# Mutations in an antibody Fv directed at a Bradyrhizobium tetratricopeptide repeat protein

Target, a tetratricopeptide repeat protein from Bradyrhizobium (possibly one domain of it): MAGGEYGYCLAIALKALERFDESVPLLLEQAQIVQPDAMSWFQLATAYASVGWWREAIDAYERALALDPDYAVAMFDLGGAHWNSGDAATAAEVWAAALERFPDHELSGKLRCNFSFLFSDPAAGQPGDGAR

Starting Fv, numbered sequentially along each chain: VH: EVQLQESGPSLVKPSQTLSLTCSVTGDSITSDHWSWIRKFPGNKLEYMGYISGNGSTDYHPSLKSRISITRDTSKNQHYLQLSSVTTEDTATYYCANYFPDYWGEGTLVTVSA VL: DIVLTQSPATLSVTPGDSVSLSCRASQSVLDQLHWYQQKSHESPRLLIKYASTLVSGIPSRFSGSGSGTDFTLSINSVETEDFGMYFCQQQLGFKVTFGGGTKLEIK

Modelled complex:
Amino acid sequence: MAGGEYGYCLAIALKALERFDESVPLLLEQAQIVQPDAMSWFQLATAYASVGWWREAIDAYERALALDPDYAVAMFDLGGAHWNSGDAATAAEVWAAALERFPDHELSGKLRCNFSFLFSDPAAGQPGDGAR
Amino acid sequence: EVQLQESGPSLVKPSQTLSLTCSVTGDSITSDHWSWIRKFPGNKLEYMGYISGNGSTDYHPSLKSRISITRDTSKNQHYLQLSSVTTEDTATYYCANYFPDYWGEGTLVTVSA
Amino acid sequence: DIVLTQSPATLSVTPGDSVSLSCRASQSVLDQLHWYQQKSHESPRLLIKYASTLVSGIPSRFSGSGSGTDFTLSINSVETEDFGMYFCQQQLGFKVTFGGGTKLEIK
Repeated sequence: MAGGEYGYCLAIALKALERFDESVPLLLEQAQIVQPDAMSWFQLATAYASVGWWREAIDAYERALALDPDYAVAMFDLGGAHWNSGDAATAAEVWAAALERFPDHELSGKLRCNFSFLFSDPAAGQPGDGAR
Repeated sequence: EVQLQESGPSLVKPSQTLSLTCSVTGDSITSDHWSWIRKFPGNKLEYMGYISGNGSTDYHPSLKSRISITRDTSKNQHYLQLSSVTTEDTATYYCANYFPDYWGEGTLVTVSA
Repeated sequence: DIVLTQSPATLSVTPGDSVSLSCRASQSVLDQLHWYQQKSHESPRLLIKYASTLVSGIPSRFSGSGSGTDFTLSINSVETEDFGMYFCQQQLGFKVTFGGGTKLEIK
């Protein structure tokens, strides 16, 4: 696994150094050819998200979830990409589905805490309802 | 459907700053990244740079010292400024999303003394 | 910089002919190659994305093929509305470049 694993590690290191013009081509080759798995698509998605390329990030998160529907972090981050792009309605829909699918996940707890206003019932009328 | 419209002066004198506005309808400018592209006489296209959904910019290296792309999210507009223009900057200027799959109609800008 | 070289520069054909337009990249761009049409007095229109994916609403007589460095746009049975300029474009690593274009004109 020397070539593929080395290429992936290099791409991740370049991403961590915020050298996205070098990391994205490597991550794309990794996801399409070298190791087409959910992790590779997820890592590509996070690189796109870091530079605000929301359409590409969303597409890559969705590809990760198509390969692994139980990839909780990818689903929460997909909601985050919609939120950061200004599409609060879609973000709320994605996050509501993530909360239902992964109710005990650490990220579900954080989401309820940090974004409670998206899930507040107007009839209930208060922040913190259900630890949001 | 996303629609883009360029506006600004069609004539600019050498050494002045070229300023154009792109008005976007049908989507929020925070949901995508937005580009400026120009077409020179002779049908050559040049990608000038972009502004992302989070406000980050990146510019073609040959223009980096003269170009600024900015935005106003409350007006759903982004702007091109190109300083110190010469007659070689005469072109049709397009705004577009990044990919790009939505293009404005284009505006011809002539730089002439 | 990644240079895209399109050939031929001009292609003169009769409606009904089938044609192929070439785009060659100076280094591999994987599948990150897109094709645009620009008719006179119009803005460019995306035809093919990611080398071979036909964009919704584009006639099926258009197709794309290739990967890496050599790419082809094919038009099966050219129609009169197809005349105009054709550009390839790549976006590997956020550095966007366009090819020089091929003019498709009536013979």

All structures and outcomes here were computed rather than measured, so every statement about binding is a prediction.

1. VH Y50W made the modelled interaction much stronger, and the variant became the parent. In CDR-H2, Tyr50 had both packed against target Trp53 and hydrogen-bonded to it. Trp50 kept only the packing, which suggested that a broad aromatic face was worth more here than the hydrogen bond.

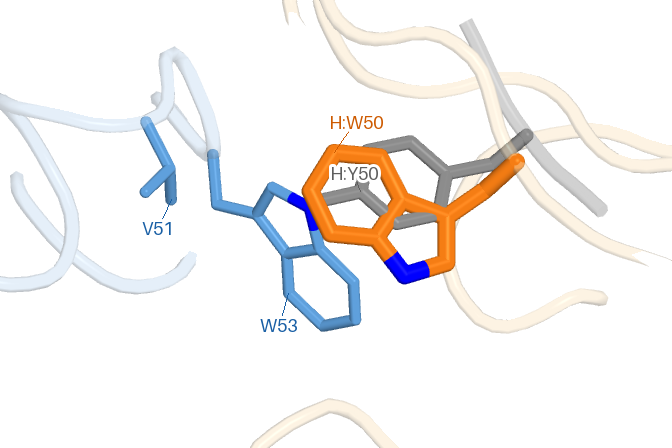
VH Y50W beside target Val51 and Trp53, with the old side chain gray, the new one orange and target residues blue. These views use one predicted model apiece and draw its polar contacts as dashes; the description keeps to bonds found in a majority of the models.

2. VH D32E with VL D31K scored far below the parent. VH Asp32, in CDR-H1, had formed a salt bridge with target Arg55 and hydrogen bonds to the backbone of Trp54 and Arg55. VL Asp31, in CDR-L1, had hydrogen-bonded to target Gln32. The variant could not be placed reliably, and the harm could have come from lengthening the first acid, reversing the charge of the second, or both.

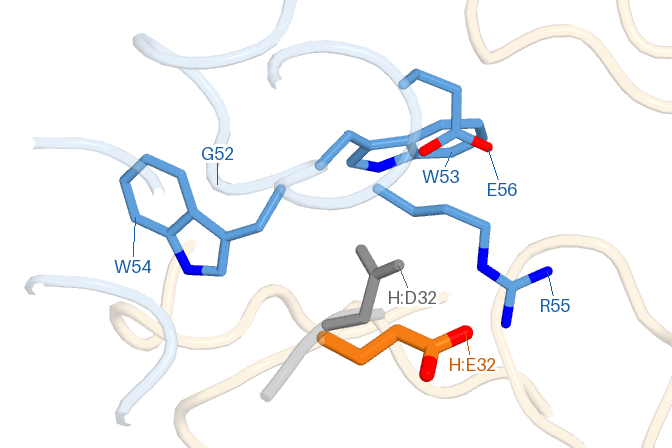
VH D32E, laid onto the parent's pose, with target Gly52 through Glu56.

3. VH S52G left the score about level and was not kept. Ser52, in CDR-H2, had hydrogen-bonded to the backbone of target Val51 and rested against target Gly52. Glycine only grazed them, but VH Trp50, Asn54 and Ser56 now packed against Val51, perhaps offsetting the loss.

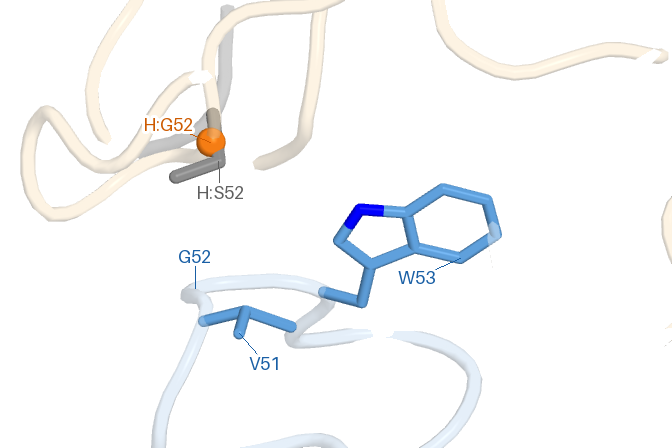
VH S52G with target Val51, Gly52 and Trp53.

4. The predicted effect of VL D31S was strongly negative. Where Asp31 had hydrogen-bonded to target Gln32, the serine variant gave no dependable pose. A short, neutral hydroxyl was apparently a poor substitute for the carboxylate.

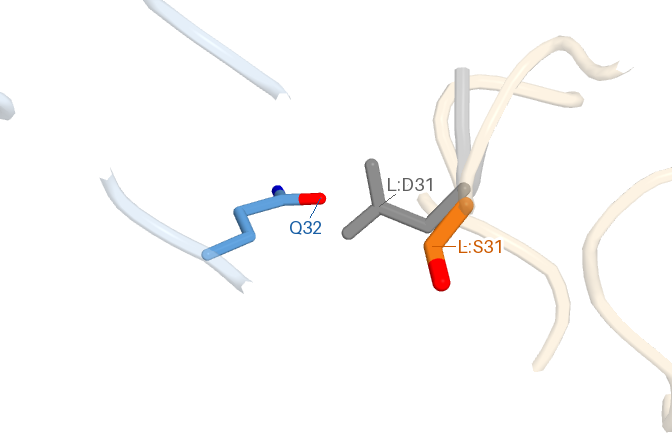
VL D31S, laid onto the parent's pose, with target Gln32.

5. VH S52Y with VL F94I was far inferior by the score. Phe94, in CDR-L3, had packed against target Phe20, Asp21, Val24, Tyr48, Val51 and Trp53, a largely hydrophobic patch well suited to an aromatic ring. Isoleucine may have filled it poorly, or tyrosine may have crowded the target backbone that VH Ser52 had touched. The resulting pose was too uncertain to distinguish these causes.

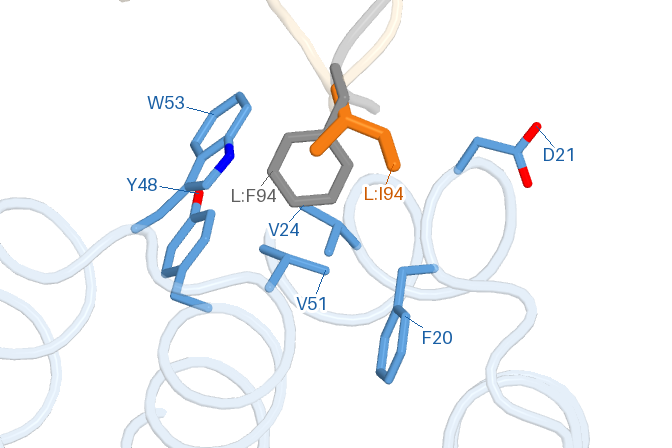
VL F94I with target Phe20, Asp21, Val24, Tyr48, Val51 and Trp53.

6. With VL D31A, the modelled interaction became much weaker. Alanine's methyl group could not replace the hydrogen bond to target Gln32, and again no reliable complex emerged. Together with the serine result, this pointed to a need for the acidic group.

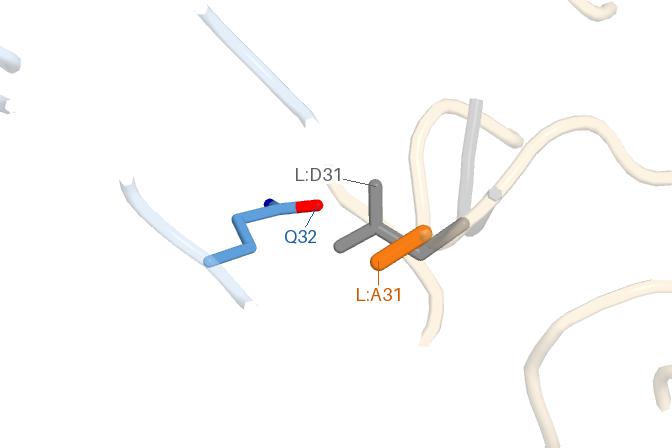
VL D31A with target Gln32.

7. VH S56D had an essentially neutral predicted effect and was set aside. Ser56, in CDR-H2, had only brushed target Val51, and aspartate similarly brushed Ser50 and Val51. The new charge seemed too peripheral to matter.

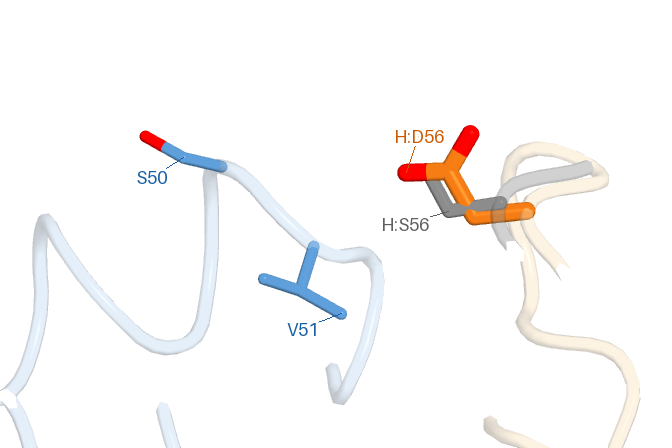
VH S56D with target Ser50 and Val51.

8. VH Y98G scored above the parent and was carried forward. Tyr98, in CDR-H3, had lain against target Arg55, whereas glycine made no persistent contact. Elsewhere, VL Lys95 gained a salt bridge to target Asp21, although VH Asp58 also came near that like charge. Removing the ring may have let the Fv settle differently, but the local contacts did not explain the gain.

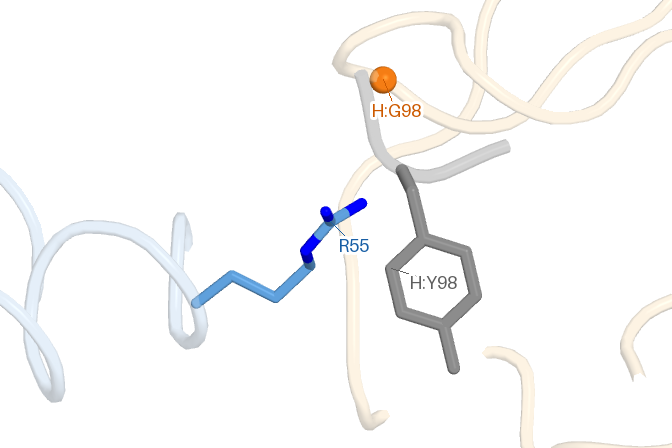
VH Y98G with target Arg55.

9. VL L30F with VL L92V was inferior by the score. In CDR-L1, Phe30 kept leucine's packing on target Leu28 and Glu29 and added Ile33; in CDR-L3, Val92 kept target Pro25 and added Leu28. VH Trp50 and VL Asp31 also gained contacts, but VH Thr30 lost its hydrogen bonds to target Trp54 and Ser85. Extra packing on the helical surface may have come at the expense of the fit elsewhere, though neither mutation was tested alone.

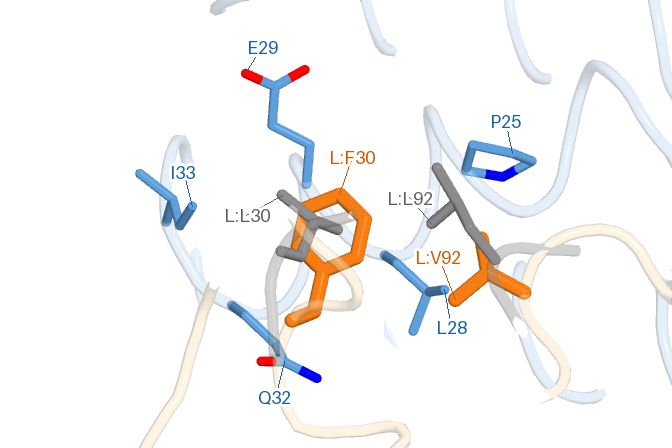
VL L30F and L92V with target Pro25, Leu28, Glu29, Gln32 and Ile33.

10. VH S52G, now in the parent carrying VH Gly98, again scored about the same and was not adopted. The serine's contacts gave way to packing of VH Trp50, Asn54 and Ser56 on target Val51, while VH Thr30 lost its hydrogen bond to the backbone of target Ser85. Gains and losses appeared to balance.

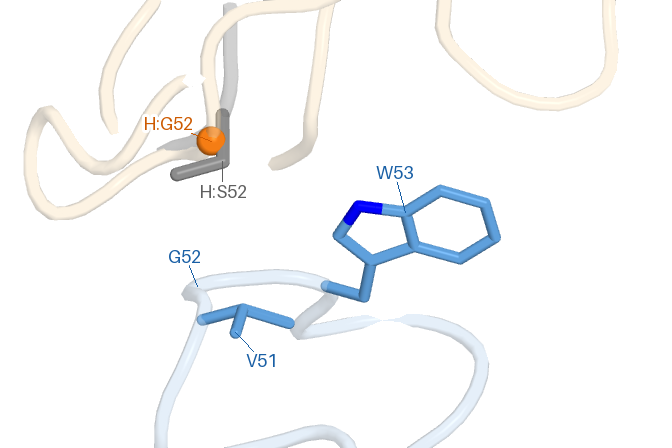
VH S52G with target Val51, Gly52 and Trp53.

11. VH W50I greatly weakened the modelled interaction. Isoleucine still packed on target Trp53, but VH Thr30 lost its hydrogen bonds to target Trp54 and Ser85. New contacts from VH Ser31 to target Ser85 and VH His33 to target Glu56 did not compensate. Since tryptophan had also outperformed tyrosine, the position seemed to favor a large, flat ring system over hydrophobicity alone.

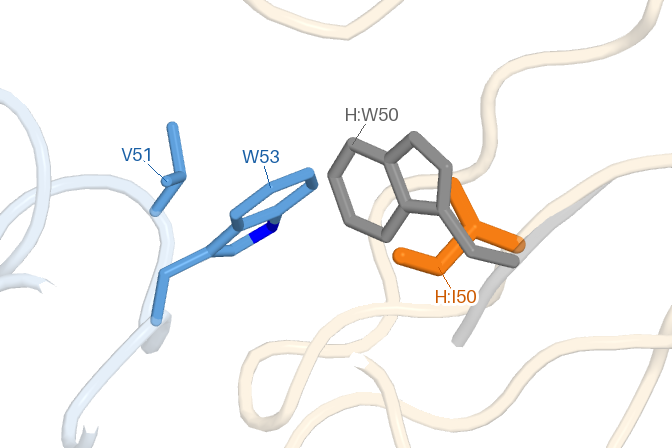
VH W50I with target Val51 and Trp53.

12. For VH H33D with VH S52P, the predicted effect was sharply negative. His33, in CDR-H1, had packed on target Trp53, and Ser52 had hydrogen-bonded to the backbone of target Val51. Aspartate would put a charge beside an aromatic face, and proline could distort CDR-H2. With no trustworthy pose, either explanation remained possible.

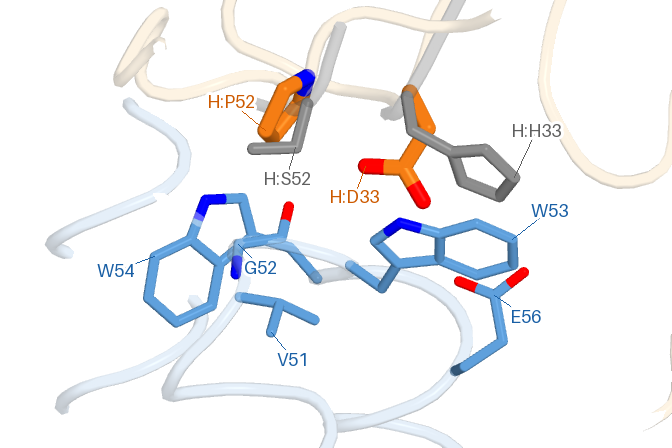
VH H33D and S52P with target Val51, Gly52, Trp53, Trp54 and Glu56.

13. VL L92I with VL G93P scored below the parent. Ile92 retained the packing on target Pro25, and Pro93 pressed on target Val24 and Tyr48, where glycine had made little contact with the target. However, VL Phe94 lost its packing on Tyr48, and VL Lys95 lost its salt bridge to target Asp21. The pair may have reshaped CDR-L3 to the detriment of these neighbors.

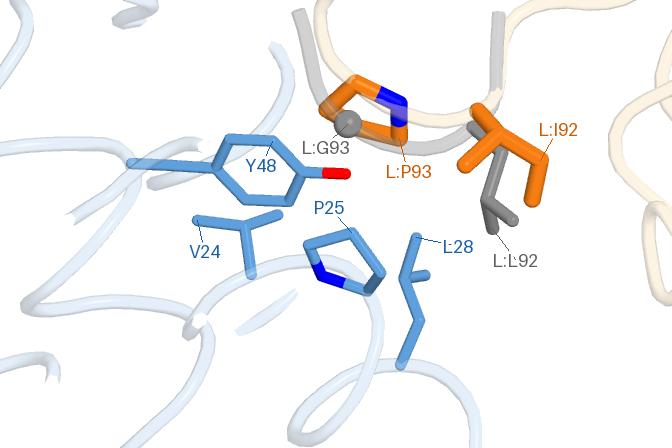
VL L92I and G93P with target Val24, Pro25, Leu28 and Tyr48.

14. VH T30Q left the modelled interaction practically unchanged, and the parent stayed. Thr30, in CDR-H1, had hydrogen-bonded to target Trp54 and Ser85; glutamine merely skimmed Trp54, Asn84 and Ser85. These bonds therefore seemed dispensable, and their loss alone probably did not explain variants 9 and 11.

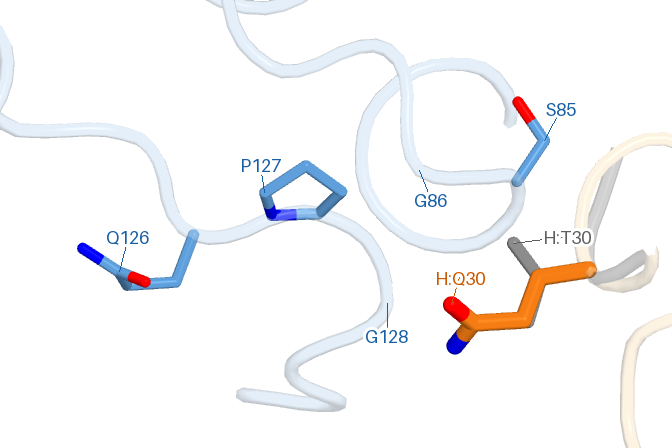
VH T30Q with target Ser85, Gly86, Gln126, Pro127 and Gly128.

15. VL D31E scored on a par with the parent and was not retained. Glutamate made only slight contact with target Gln32, but the neighboring VL Gln32 took up a hydrogen bond to it. Tolerance of glutamate, unlike serine or alanine, suggested that negative charge mattered more than the particular bond, although the contacts did not reveal why.

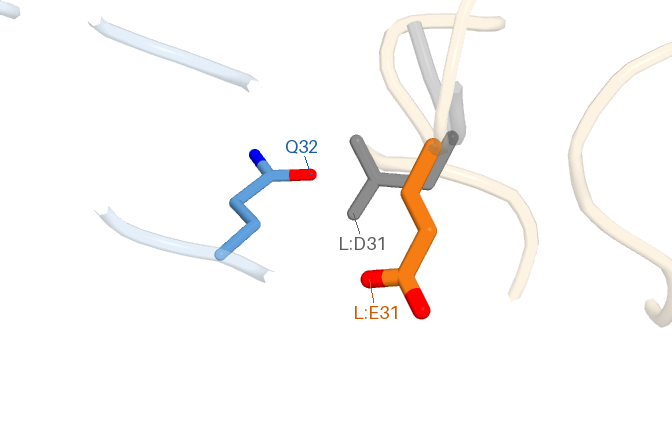
VL D31E with target Gln32.

16. VH S52G with VH F99L was superior by the score and became the parent. Glycine again traded the serine's contacts for packing of VH Trp50, Asn54 and Ser56 on target Val51. In CDR-H3, Phe99 had grazed target Arg55, and leucine grazed Arg55 and Glu56. VH Asp32 no longer lay close to target Glu56, possibly easing repulsion, while VH Thr30 lost its bond to target Ser85. Because S52G alone had been neutral in the same parent, the gain presumably required F99L, by itself or in combination.

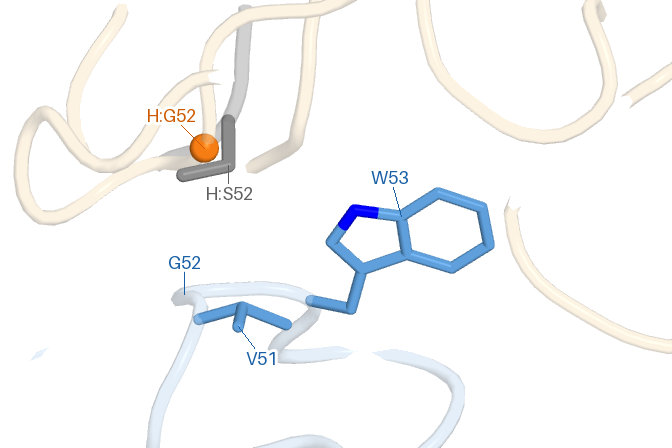
VH S52G with target Val51, Gly52 and Trp53.

17. VH S31R with VH G52R made the modelled interaction far weaker. In CDR-H1, Arg31 packed on target Ser85 and Asp87 and formed a salt bridge with the latter, where serine had made only glancing contacts. Arg52 packed on target Val51 and Trp53, but VH Trp50, Asn54 and Ser56 all lost their packing on Val51. Bulk at VH position 52 may have pushed the loop away, although the two mutations were not separated.

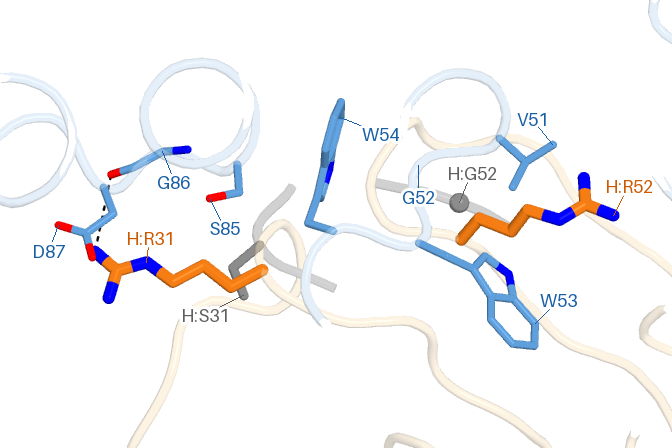
VH S31R and G52R with target Val51 through Trp54 and Ser85 through Asp87.

The best design overall was variant 16, which carried VH Y50W, S52G, Y98G and F99L with VL unchanged. It scored far above the starting Fv, and its interface was predicted with confidence.

Final Fv: VH: EVQLQESGPSLVKPSQTLSLTCSVTGDSITSDHWSWIRKFPGNKLEYMGWIGGNGSTDYHPSLKSRISITRDTSKNQHYLQLSSVTTEDTATYYCANGLPDYWGEGTLVTVSA VL: DIVLTQSPATLSVTPGDSVSLSCRASQSVLDQLHWYQQKSHESPRLLIKYASTLVSGIPSRFSGSGSGTDFTLSINSVETEDFGMYFCQQQLGFKVTFGGGTKLEIK

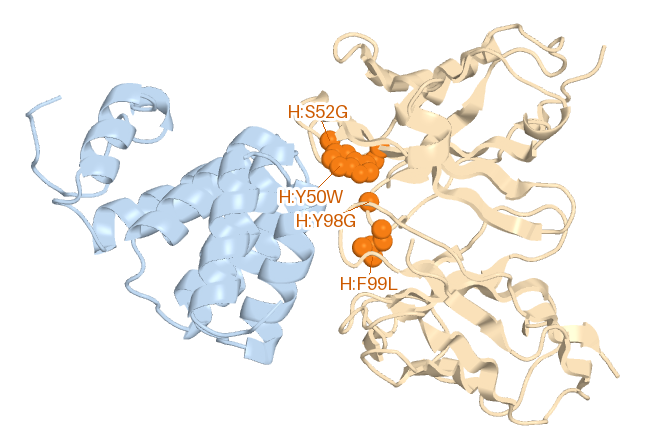
The whole final complex, with the target pale blue, the binder pale orange and side chains that differ from the start as orange spheres.

The predictions favored a binder built around target Val51, Gly52 and Trp53. Tryptophan was the preferred residue at VH 50, joining VH His33 and VL Gln91 and Phe94 around Trp53. Glycine or serine suited VH 52, close to where VH Gly53 and Asn54 hydrogen-bonded to the target backbone. VL Phe94 covered the largely hydrophobic patch that included target Phe20, Val24 and Tyr48, while VL Leu30 and Leu92 lay on target Leu28 and Pro25.

The models also paired VH Asp32 and Asp101 with target Arg55, and favored an acid at VL 31 near target Gln32. In CDR-H3 they preferred glycine to tyrosine at 98 and, alongside VH Gly52, leucine to phenylalanine at 99. VH 30 and 56 tolerated the polar replacements tried.

The clearest changes to avoid, by these predictions, were isoleucine at VH 50 and serine or alanine at VL 31. Bulky residues or proline at VH 52, and changes to VH 32, VH 33, VL 30 or VL 92–94, were disfavored too, but were tested only in pairs. An added contact or salt bridge did not ensure stronger predicted binding, particularly when existing packing was lost.